Interviewer: The target is RimM, a ribosome maturation factor from Bacteroidota: MASLRLENCVRIGYFQRTHGIEGTLVLDFSPEWGLSLASTTILILEINGLPVPWFIAEYGIRITSANTALVDLEWIEDDASAQKLCGLKVFLEKKEVIPAGKDQNYGTYEGFTIVDEQDEPVGLIIAENDYSGNFVFSVKTKKGTILVPYHPDLLIKADARQKKLTMQLPPGLVGI

The starting binder is a nanobody, numbered sequentially rather than by an antibody scheme: EVQLVESGGGLVQAGGSLRLSCVASGISNHDPVFAWYRQPPGNERDWVATIPAQTKTPADSVKGRFTVSRDNAKNTLYLQMNSLEPEDTATYYCWDMMDPIWGQGTLVTVSS

Modelled complex:
């Protein structure tokens, strides 16, 4: 069983700044890690040369652009604590990385409505992007446009006649 | 501002058990997030387990064998180590992840 080592991790980005006053951090990340980021429960921070696991709070990931996410970490609940983490490099363990998927129908989903596992509407797909094998939908919602990472294994059902895409949402994605 | 002092290490035969203690002293201006790390001889420090107050998520290498707990009244963390193997031989450290200062640690030696 392997120990937690930085050599067994991939760097995905760094905490750029705080957001608000309740401990939220802005993660600047490389777009190929979007699905892995949205699906993980732990981020690895490099502190004093050592990998330090930090648990993501429930619903603690909100991807706001191809390169930016808002992150809530457990036990980081004020601006002062969050500021101590600014500038730190952020990693995922290699074993937690979700490999790029293949989808024969990718690129055909513009105009579809995404629903979740409970058939609740999420939003309208207005664009599809491929960031080095990490597929991302731009989804128009009541609250604005969000980025929803996509992997074929998350697809429950595609109904081209109704233009409806039923999918399991990544577990870290902020509820819409 | 918090000092952490580890104790409870010693020599134990393979298959045995030990309980390590980590006493926190001083006043913290944040809710501490404690972790246990270990440093095998000639190697770098490895993460073992983290306690946010309600979470017991150990590393895969010790899953099912090591249990972490906290006595908030005494500001003491415990690492219960069962079914010890020679590969568990290391100096064990507790660590406040929000204020990462290392203490002296406590040595655990597991003999064959």
């Amino acid at each position: 069983m392997a120990s937690l080592r930085l050599e067994n991790c991939v760097r995905i980005g760094y905490f750029q700044r705080t957001h608000g006053i309740e401990g939220t951090l802005v993660l600047d990340f490389s777009p190929e890690w979007g699905l892995s980021l949205a699906s993980t429960t732990i981020l690895i921070l490099e502190i004093n040369g050592l990998p330090v696991p930090w648990f993501i709070a429930e619903y603690g990931i909100r991807i706001t652009s191809a390169n930016t996410a808002l992150v809530d970490l457990e036990w980081i609940e004020d601006d002062a604590s969050a500021q101590k983490l600014c500038g730190l490099k952020v990693f995922l363990e290699k074993k937690e990385v979700i490999p790029a998927g293949k989808d024969q129908n990718y690129g055909t989903y513009e105009g579809f409505t995404i629903v979740d596992e409970q058939d609740e509407p999420v939003g309208l797909i207005i664009a599809e992007n491929d960031y080095s094998g990490n597929f991302v939908f731009s989804v128009k919602t009541k609250k604005g446009t969000i980025l929803v990472p996509y992997h074929p294994d998350l697809l429950i059902k595609a109904d081209a006649r109704q233009k409806k895409l039923t999918m399991q949402l990544p577990p870290g994605l902020v509820g819409i | 501002e918090v000092q952490l002092v580890e104790s409870g290490g010693g020599l134990v035969q393979a298959g045995g058990s030990l309980r390590l203690s980590c006493v926190a002293s001083g006043i913290s201006n944040h809710d501490p997030v404690f972790a246990w790390y270990r440093q095998p001889p000639g190697n770098e420090r490895d993460w073992v387990a983290t306690i946010p107050a309600q979470t017991k998520t150990p590393a895969d290498s010790v899953k099912g064998r090591f249990t972490v707990s906290r006595d908030n009244a005494k500001n003491t963390l415990y690492l219960q180590m069962n079914s010890l193997e020679p590969e568990d031989t290391a100096t064990y450290y507790c660590w406040d992840m929000m204020d990462p200062i290392w203490g002296q640690g406590t040595l655990v030696t597991v003999s064959s």

How does it sit?

Designer: Its CDR3 residues Trp95, Met97, Met98 and Pro100 cover a hydrophobic patch formed by the target's Ile47, Val52, Trp54 and Ile76. Binder Val33 and Pro52 lean on target Trp75, and Thr57 on target Phe55. In the framework, Tyr37 hydrogen-bonds to the backbone of target Pro51, Asp46 pairs with target Arg5, and Arg45 and Trp102 rest on target Leu50. All structures and outcomes here are computed predictions, untested by experiment.

Interviewer: This design is our template, the best so far. Which way does p.Pro52Gly + p.Met97His + p.Met98Leu shift predicted affinity?

Designer: Neither way, so the template stays. Gly52 nearly lets go of target Trp75, His97 keeps methionine's contacts with target Val52 and Trp54, and Leu98 trades target Ser81 for Lys84. Binder Asp99 gains a salt bridge to that lysine, so losses and gains may cancel.

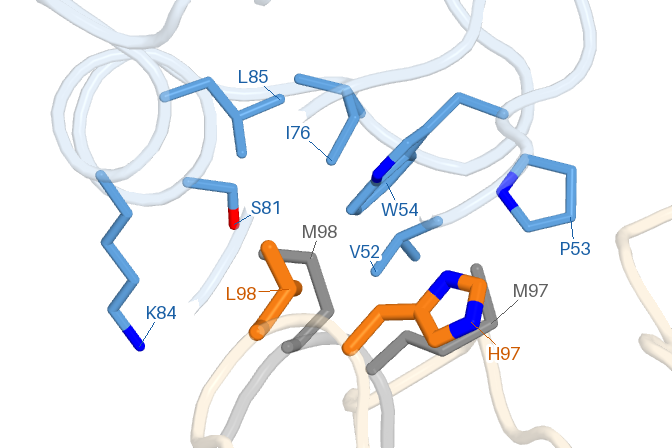
Mutations p.Met97His + p.Met98Leu near target Val52, Trp54 and Ile76, with old side chains gray, new ones orange and target residues blue. Here and below, any dashes link polar atoms that lie close in one sampled model; the discussion ignores those that don't recur across predictions.

Interviewer: Up, down or flat for p.Asn29Val + p.Met98Leu + p.Pro100Leu?

Designer: Flat, by prediction. Position 29 stays off the target. Leu98 holds target Trp54 and Ile76 but loses Ser81, and Leu100 touches target Ile47 as proline does. The bridge from binder Asp99 reappears, but the hydrophobic coverage is much the same, and we keep the template.

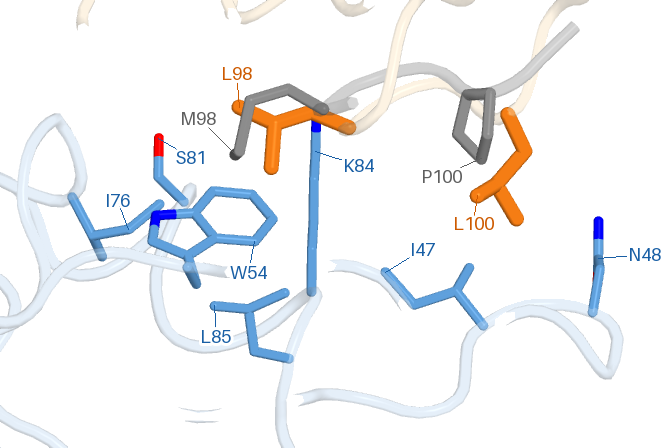
Mutations p.Met98Leu + p.Pro100Leu beside target Ile47, Trp54 and Ile76.

Interviewer: Is p.Thr57Leu expected to bind worse?

Designer: No, about equally, and it isn't kept. The larger CDR2 side chain adds target Ile42 to its contact with Phe55. Other contacts form too, but binder Trp95 slips off target Val52, perhaps offsetting them.

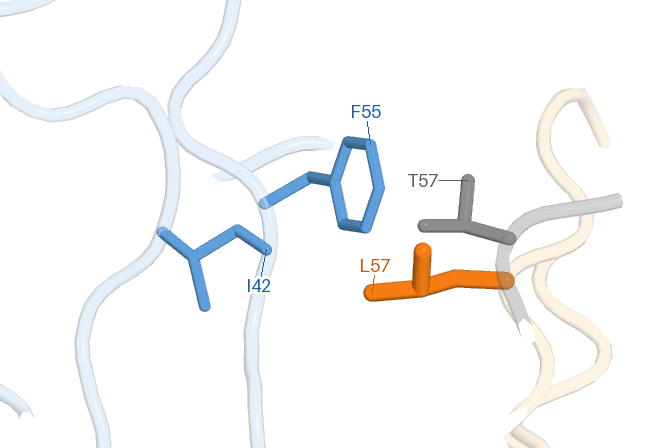
Mutation p.Thr57Leu with target Ile42 and Phe55.

Interviewer: Where does p.Pro32Thr + p.Trp95Phe push binding?

Designer: Upward in the prediction, making this the new template. Position 32 in CDR1 has no steady contact either way, and Phe95 sits on target Val52 as tryptophan did. Binder Val33 gains target Trp54, and binder Glu44 pairs with target Arg5, but both also happen with Leu57, to no benefit. The smaller ring may fit better, or Thr32 may reshape its loop; this round can't separate them.

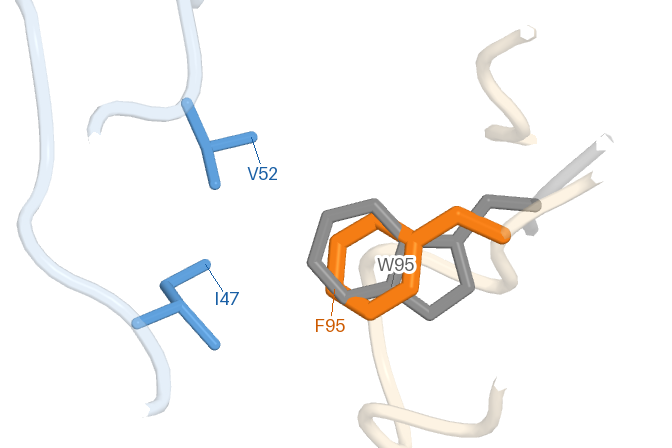
Mutation p.Trp95Phe near target Ile47 and Val52.

Interviewer: Suppose I say p.Phe95Trp + p.Met97His + p.Met98Leu would impair recognition. True?

Designer: True, the prediction worsens, so the template holds. The restored tryptophan lies on target Ile47 instead of Val52, and binder Tyr37 loses its hydrogen bond to target Pro51. His97 keeps the same partners, while Leu98 exchanges target Ser81 for Leu85. The bulkier ring may disturb the fit, though any of the three could contribute.

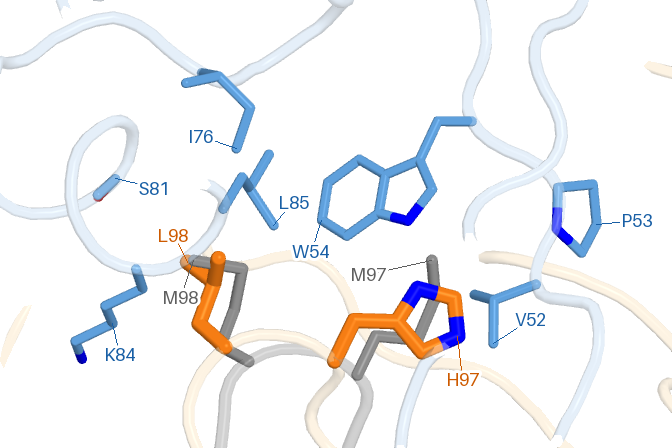
Mutations p.Met97His + p.Met98Leu among target Val52, Trp54, Ile76 and Leu85.

Interviewer: True or false: with p.Gln54Glu, the binder falls behind the template.

Designer: False; predicted binding is just as good, and the template stands. Neither side chain at this CDR2 position steadily touches the target, so the added charge presumably has little to act on.

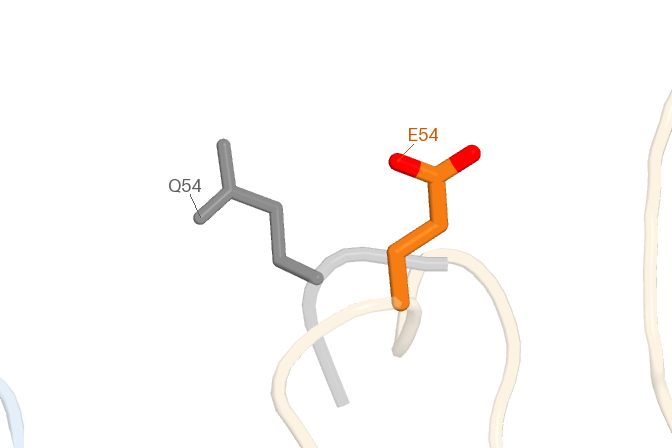
Mutation p.Gln54Glu, with the old binder laid onto the new pose and no target residue close enough to draw.

Interviewer: What direction does affinity take with p.Gln54Leu + p.Met97Tyr?

Designer: Sharply downward, as modelled, and both are dropped. No reliable bound arrangement emerges, so I can't describe new contacts. In the template, Gln54 is clear of the target while Met97 lies against target Val52 and Trp54. A rigid, bulky tyrosine may not fit there, but it isn't tested alone.

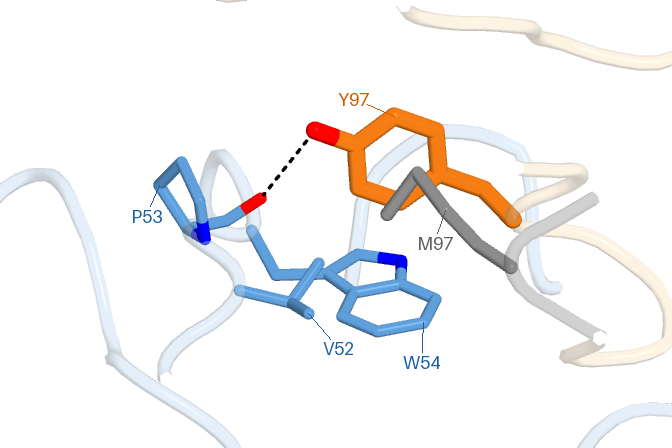
Mutation p.Met97Tyr by target Val52, Pro53 and Trp54.

Interviewer: And p.Asp31Glu + p.Phe95Ser + p.Asp99Thr: up, down or flat?

Designer: Far down in predicted binding, so we keep the template. Again the binder's placement is uncertain. Asp31 had no steady partner and Asp99 only grazed target Lys84, whereas Phe95 covered target Val52. Replacing that ring with a small polar serine could leave a hole, though the other mutations may share the blame.

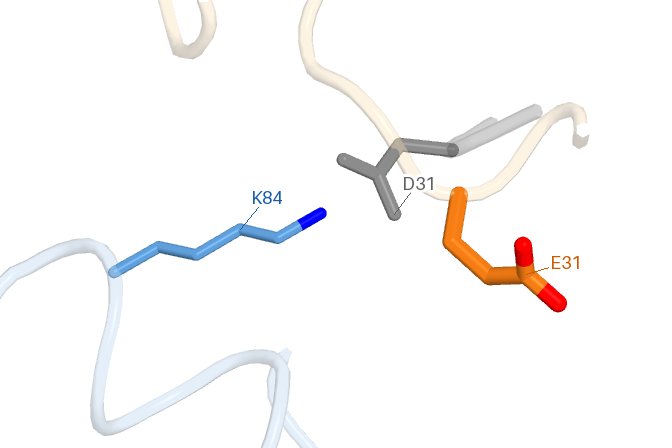
Mutation p.Asp31Glu, with target Lys84 drawn.

Interviewer: Will p.Asp31Gln + p.Pro52Met bind worse?

Designer: Yes, worse by prediction, and neither is kept. Gln31 now reaches target Trp75. Met52 extends proline's contact with Trp75 to target Trp54 and Phe55, and adds a backbone hydrogen bond to Trp75. But binder Glu44 loses target Arg5, and binder Met98 loses target Lys84. Extra bulk on one side may shift the nanobody at a cost elsewhere.

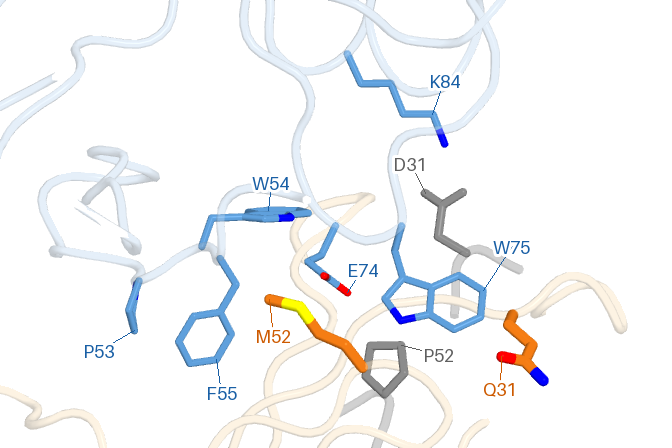
Mutations p.Asp31Gln + p.Pro52Met near target Trp54, Phe55 and Trp75.

Interviewer: In which direction does p.Asp31Arg move binding?

Designer: Upward, as computed, and it joins the template. Aspartate made no steady contact; arginine just brushes target Trp75 and Glu77, while binder Thr50 gains target Phe55. Such light contact explains little, but a positive charge plausibly suits this acidic stretch of target better than a negative one.

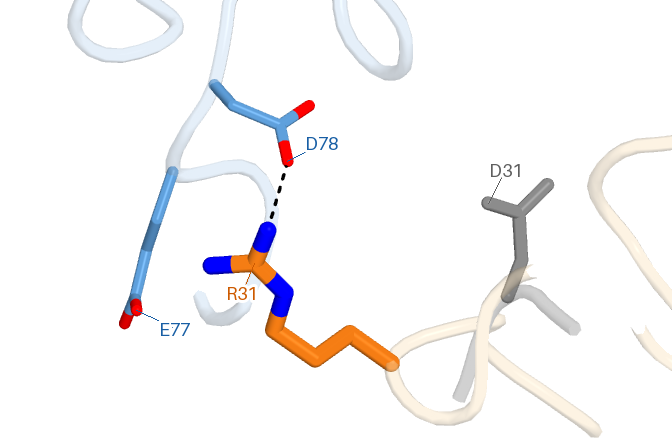
Mutation p.Asp31Arg near target Glu77 and Asp78, with the old binder laid onto the new pose.

Interviewer: My claim is that p.Pro100Phe would impair recognition. Is that so?

Designer: No; predicted recognition improves, and Phe100 is carried forward. Proline touches only target Ile47, whereas phenylalanine spans Ile47 and the helix residue Leu85. The ring probably buries more hydrophobic surface. The earlier Leu100, in a variant that made no headway, didn't reach Leu85.

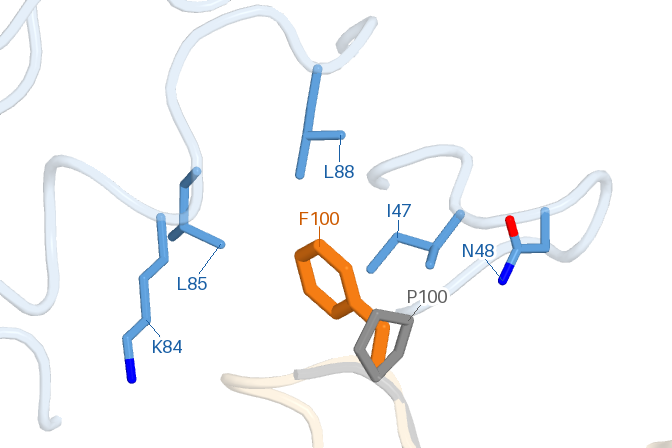
Mutation p.Pro100Phe with target Ile47, Leu85 and Leu88.

Interviewer: True or false: p.Met97His alone binds less well than the template.

Designer: True, far less well in the prediction, so methionine stays. Histidine still touches target Val52 and Trp54, and the only loss is binder Val33's contact with Trp54, which hardly explains the size of the drop. A polar ring may suit this greasy spot poorly. Yet His97 came without a net penalty in the first round, so its cost seems to depend on the surrounding residues.

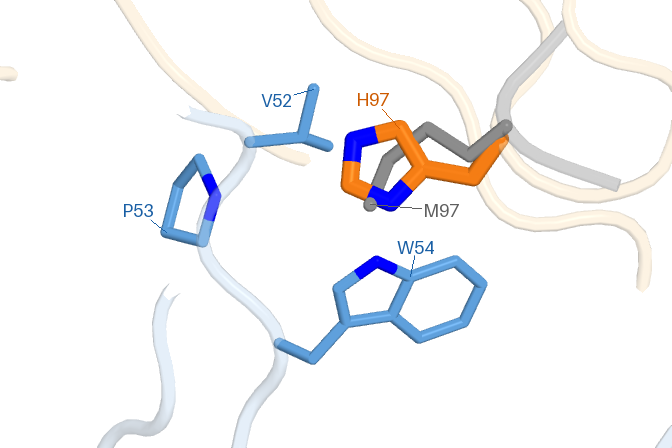
Mutation p.Met97His against target Val52, Pro53 and Trp54.

Interviewer: How does affinity shift with p.Val33Ser + p.Pro52Gly + p.Thr55Arg?

Designer: Strongly upward, by prediction, and all three enter the template. Thr55 had no steady contact, but Arg55 lies on target Phe55, hydrogen-bonds to the backbone of target Ile56 and forms a salt bridge with target Glu74. Ser33 and Gly52 give up firm packing, only skimming target Trp75 and its neighbours. Binder Ala53 now meets Trp75 and makes a backbone hydrogen bond with Glu74. The smaller residues may let CDR2 settle closer, but the gain belongs to the set.

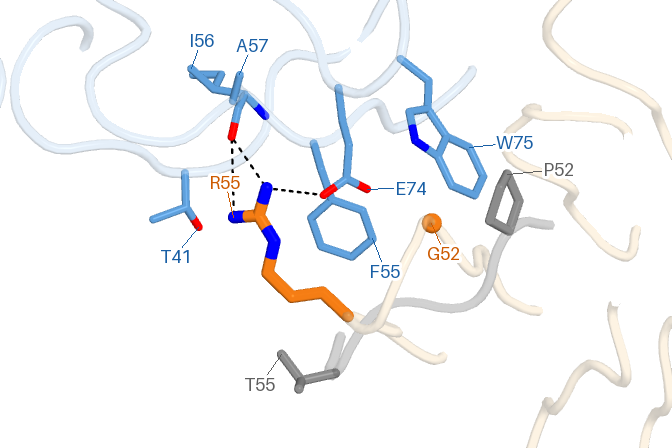
Mutations p.Pro52Gly + p.Thr55Arg beside target Phe55, Ile56, Glu74 and Trp75.

Interviewer: Is p.Asp99Glu up, down or flat?

Designer: Flat in predicted binding, leaving the template unchanged. Both acids form a salt bridge with target Lys84, whose flexible side chain can probably accommodate either length.

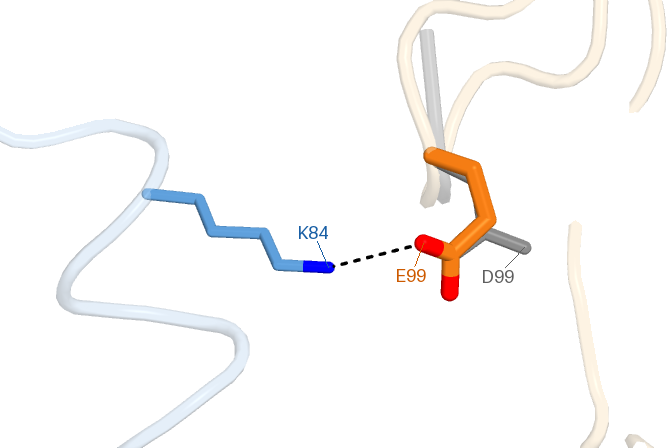
Mutation p.Asp99Glu with target Lys84.

Interviewer: Does p.Asp99Gln bind worse?

Designer: No, about equally as modelled, and Asp99 stays. The salt bridge to target Lys84 becomes a hydrogen bond, which suggests that the charge itself contributes little here.

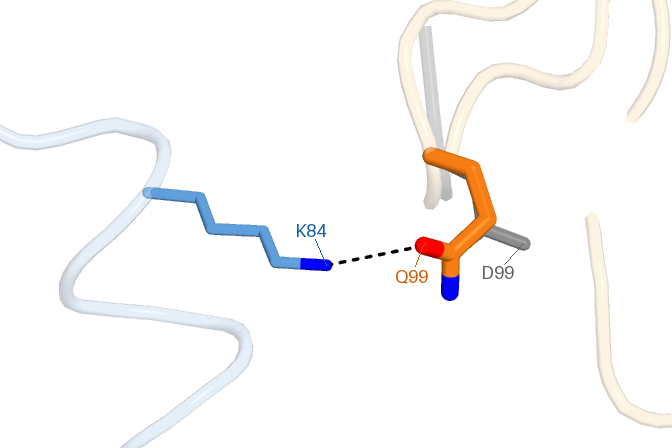
Mutation p.Asp99Gln with target Lys84.

Interviewer: Which way does p.Ala53Met + p.Arg55Val + p.Asp99Tyr push binding?

Designer: Downward in the prediction, so none is kept. Met53 preserves alanine's contacts with target Glu74 and Trp75. Val55 loses all of arginine's partners, and Tyr99 merely grazes target Lys84 instead of pairing with it. I suspect the missing arginine, though this round doesn't isolate it.

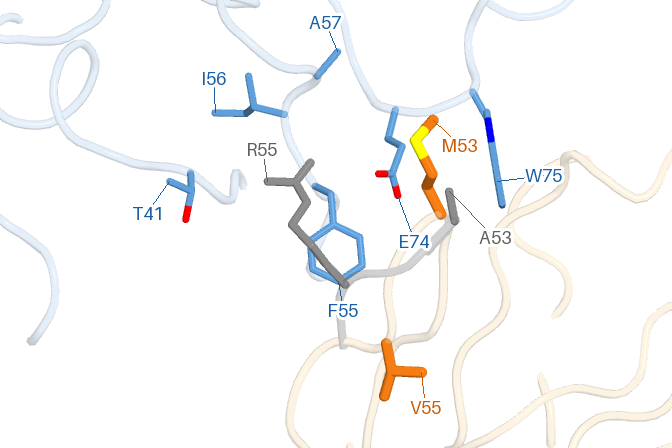
Mutations p.Ala53Met + p.Arg55Val near target Phe55, Glu74 and Trp75.

Interviewer: Would it be true to say p.Arg55Gly impairs recognition?

Designer: True; predicted recognition falls steeply, and the template holds. Glycine gives up the contacts with target Phe55, Ile56 and Glu74, and binder Thr57 loses target Ile42. This single mutation supports Arg55 as an anchor, probably because its long stem covers the ring while its charged tip bonds to polar partners. Glycine may also loosen the loop.

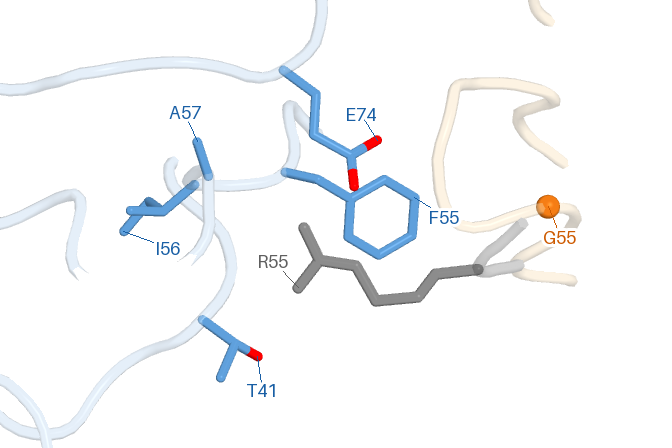
Mutation p.Arg55Gly by target Phe55, Ile56 and Glu74.

Interviewer: Which design comes out best overall?

Designer: The one carrying p.Asp31Arg + p.Pro32Thr + p.Val33Ser + p.Pro52Gly + p.Thr55Arg + p.Trp95Phe + p.Pro100Phe. It is predicted to bind far better than the start, with a confidently modelled interface in which Arg31 now forms a salt bridge with target Glu77.

Its sequence is: EVQLVESGGGLVQAGGSLRLSCVASGISNHRTSFAWYRQPPGNERDWVATIGAQRKTPADSVKGRFTVSRDNAKNTLYLQMNSLEPEDTATYYCFDMMDFIWGQGTLVTVSS

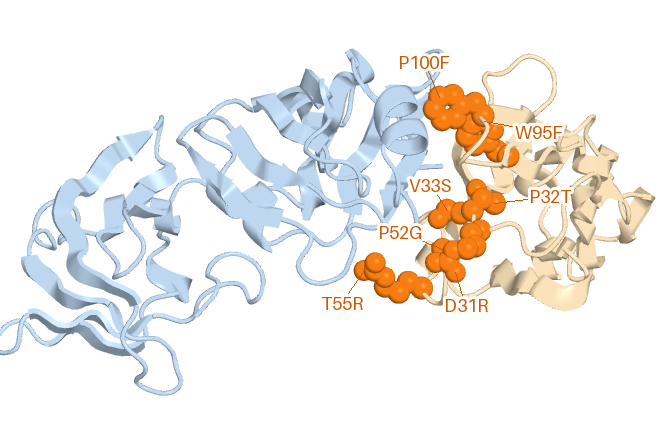
The whole final complex, with the target pale blue, the binder pale orange and side chains that differ from the start as orange spheres.

Interviewer: So what does this target want from a binder?

Designer: The predictions favor a hydrophobic CDR3, with Phe95 on target Val52, flexible Met97 on target Val52 and Trp54, and Phe100 spanning target Ile47 and Leu85. They favor arginine at binder positions 31 and 55, facing target Glu77 and Glu74, with small residues at 33 and 52 as part of that arrangement. Binder Tyr37, Arg45, Asp46, Trp47 and Trp102 supply framework contacts, though no mutation tests them. Binder position 99 accepts aspartate, glutamate or glutamine opposite target Lys84.

The predictions argue against removing Arg55 or putting histidine at 97. Tyrosine at 97, serine at 95 and methionine at 52 also look risky, though each appears only alongside other mutations. Added contacts alone don't guarantee better predicted binding, especially when others are lost to make them.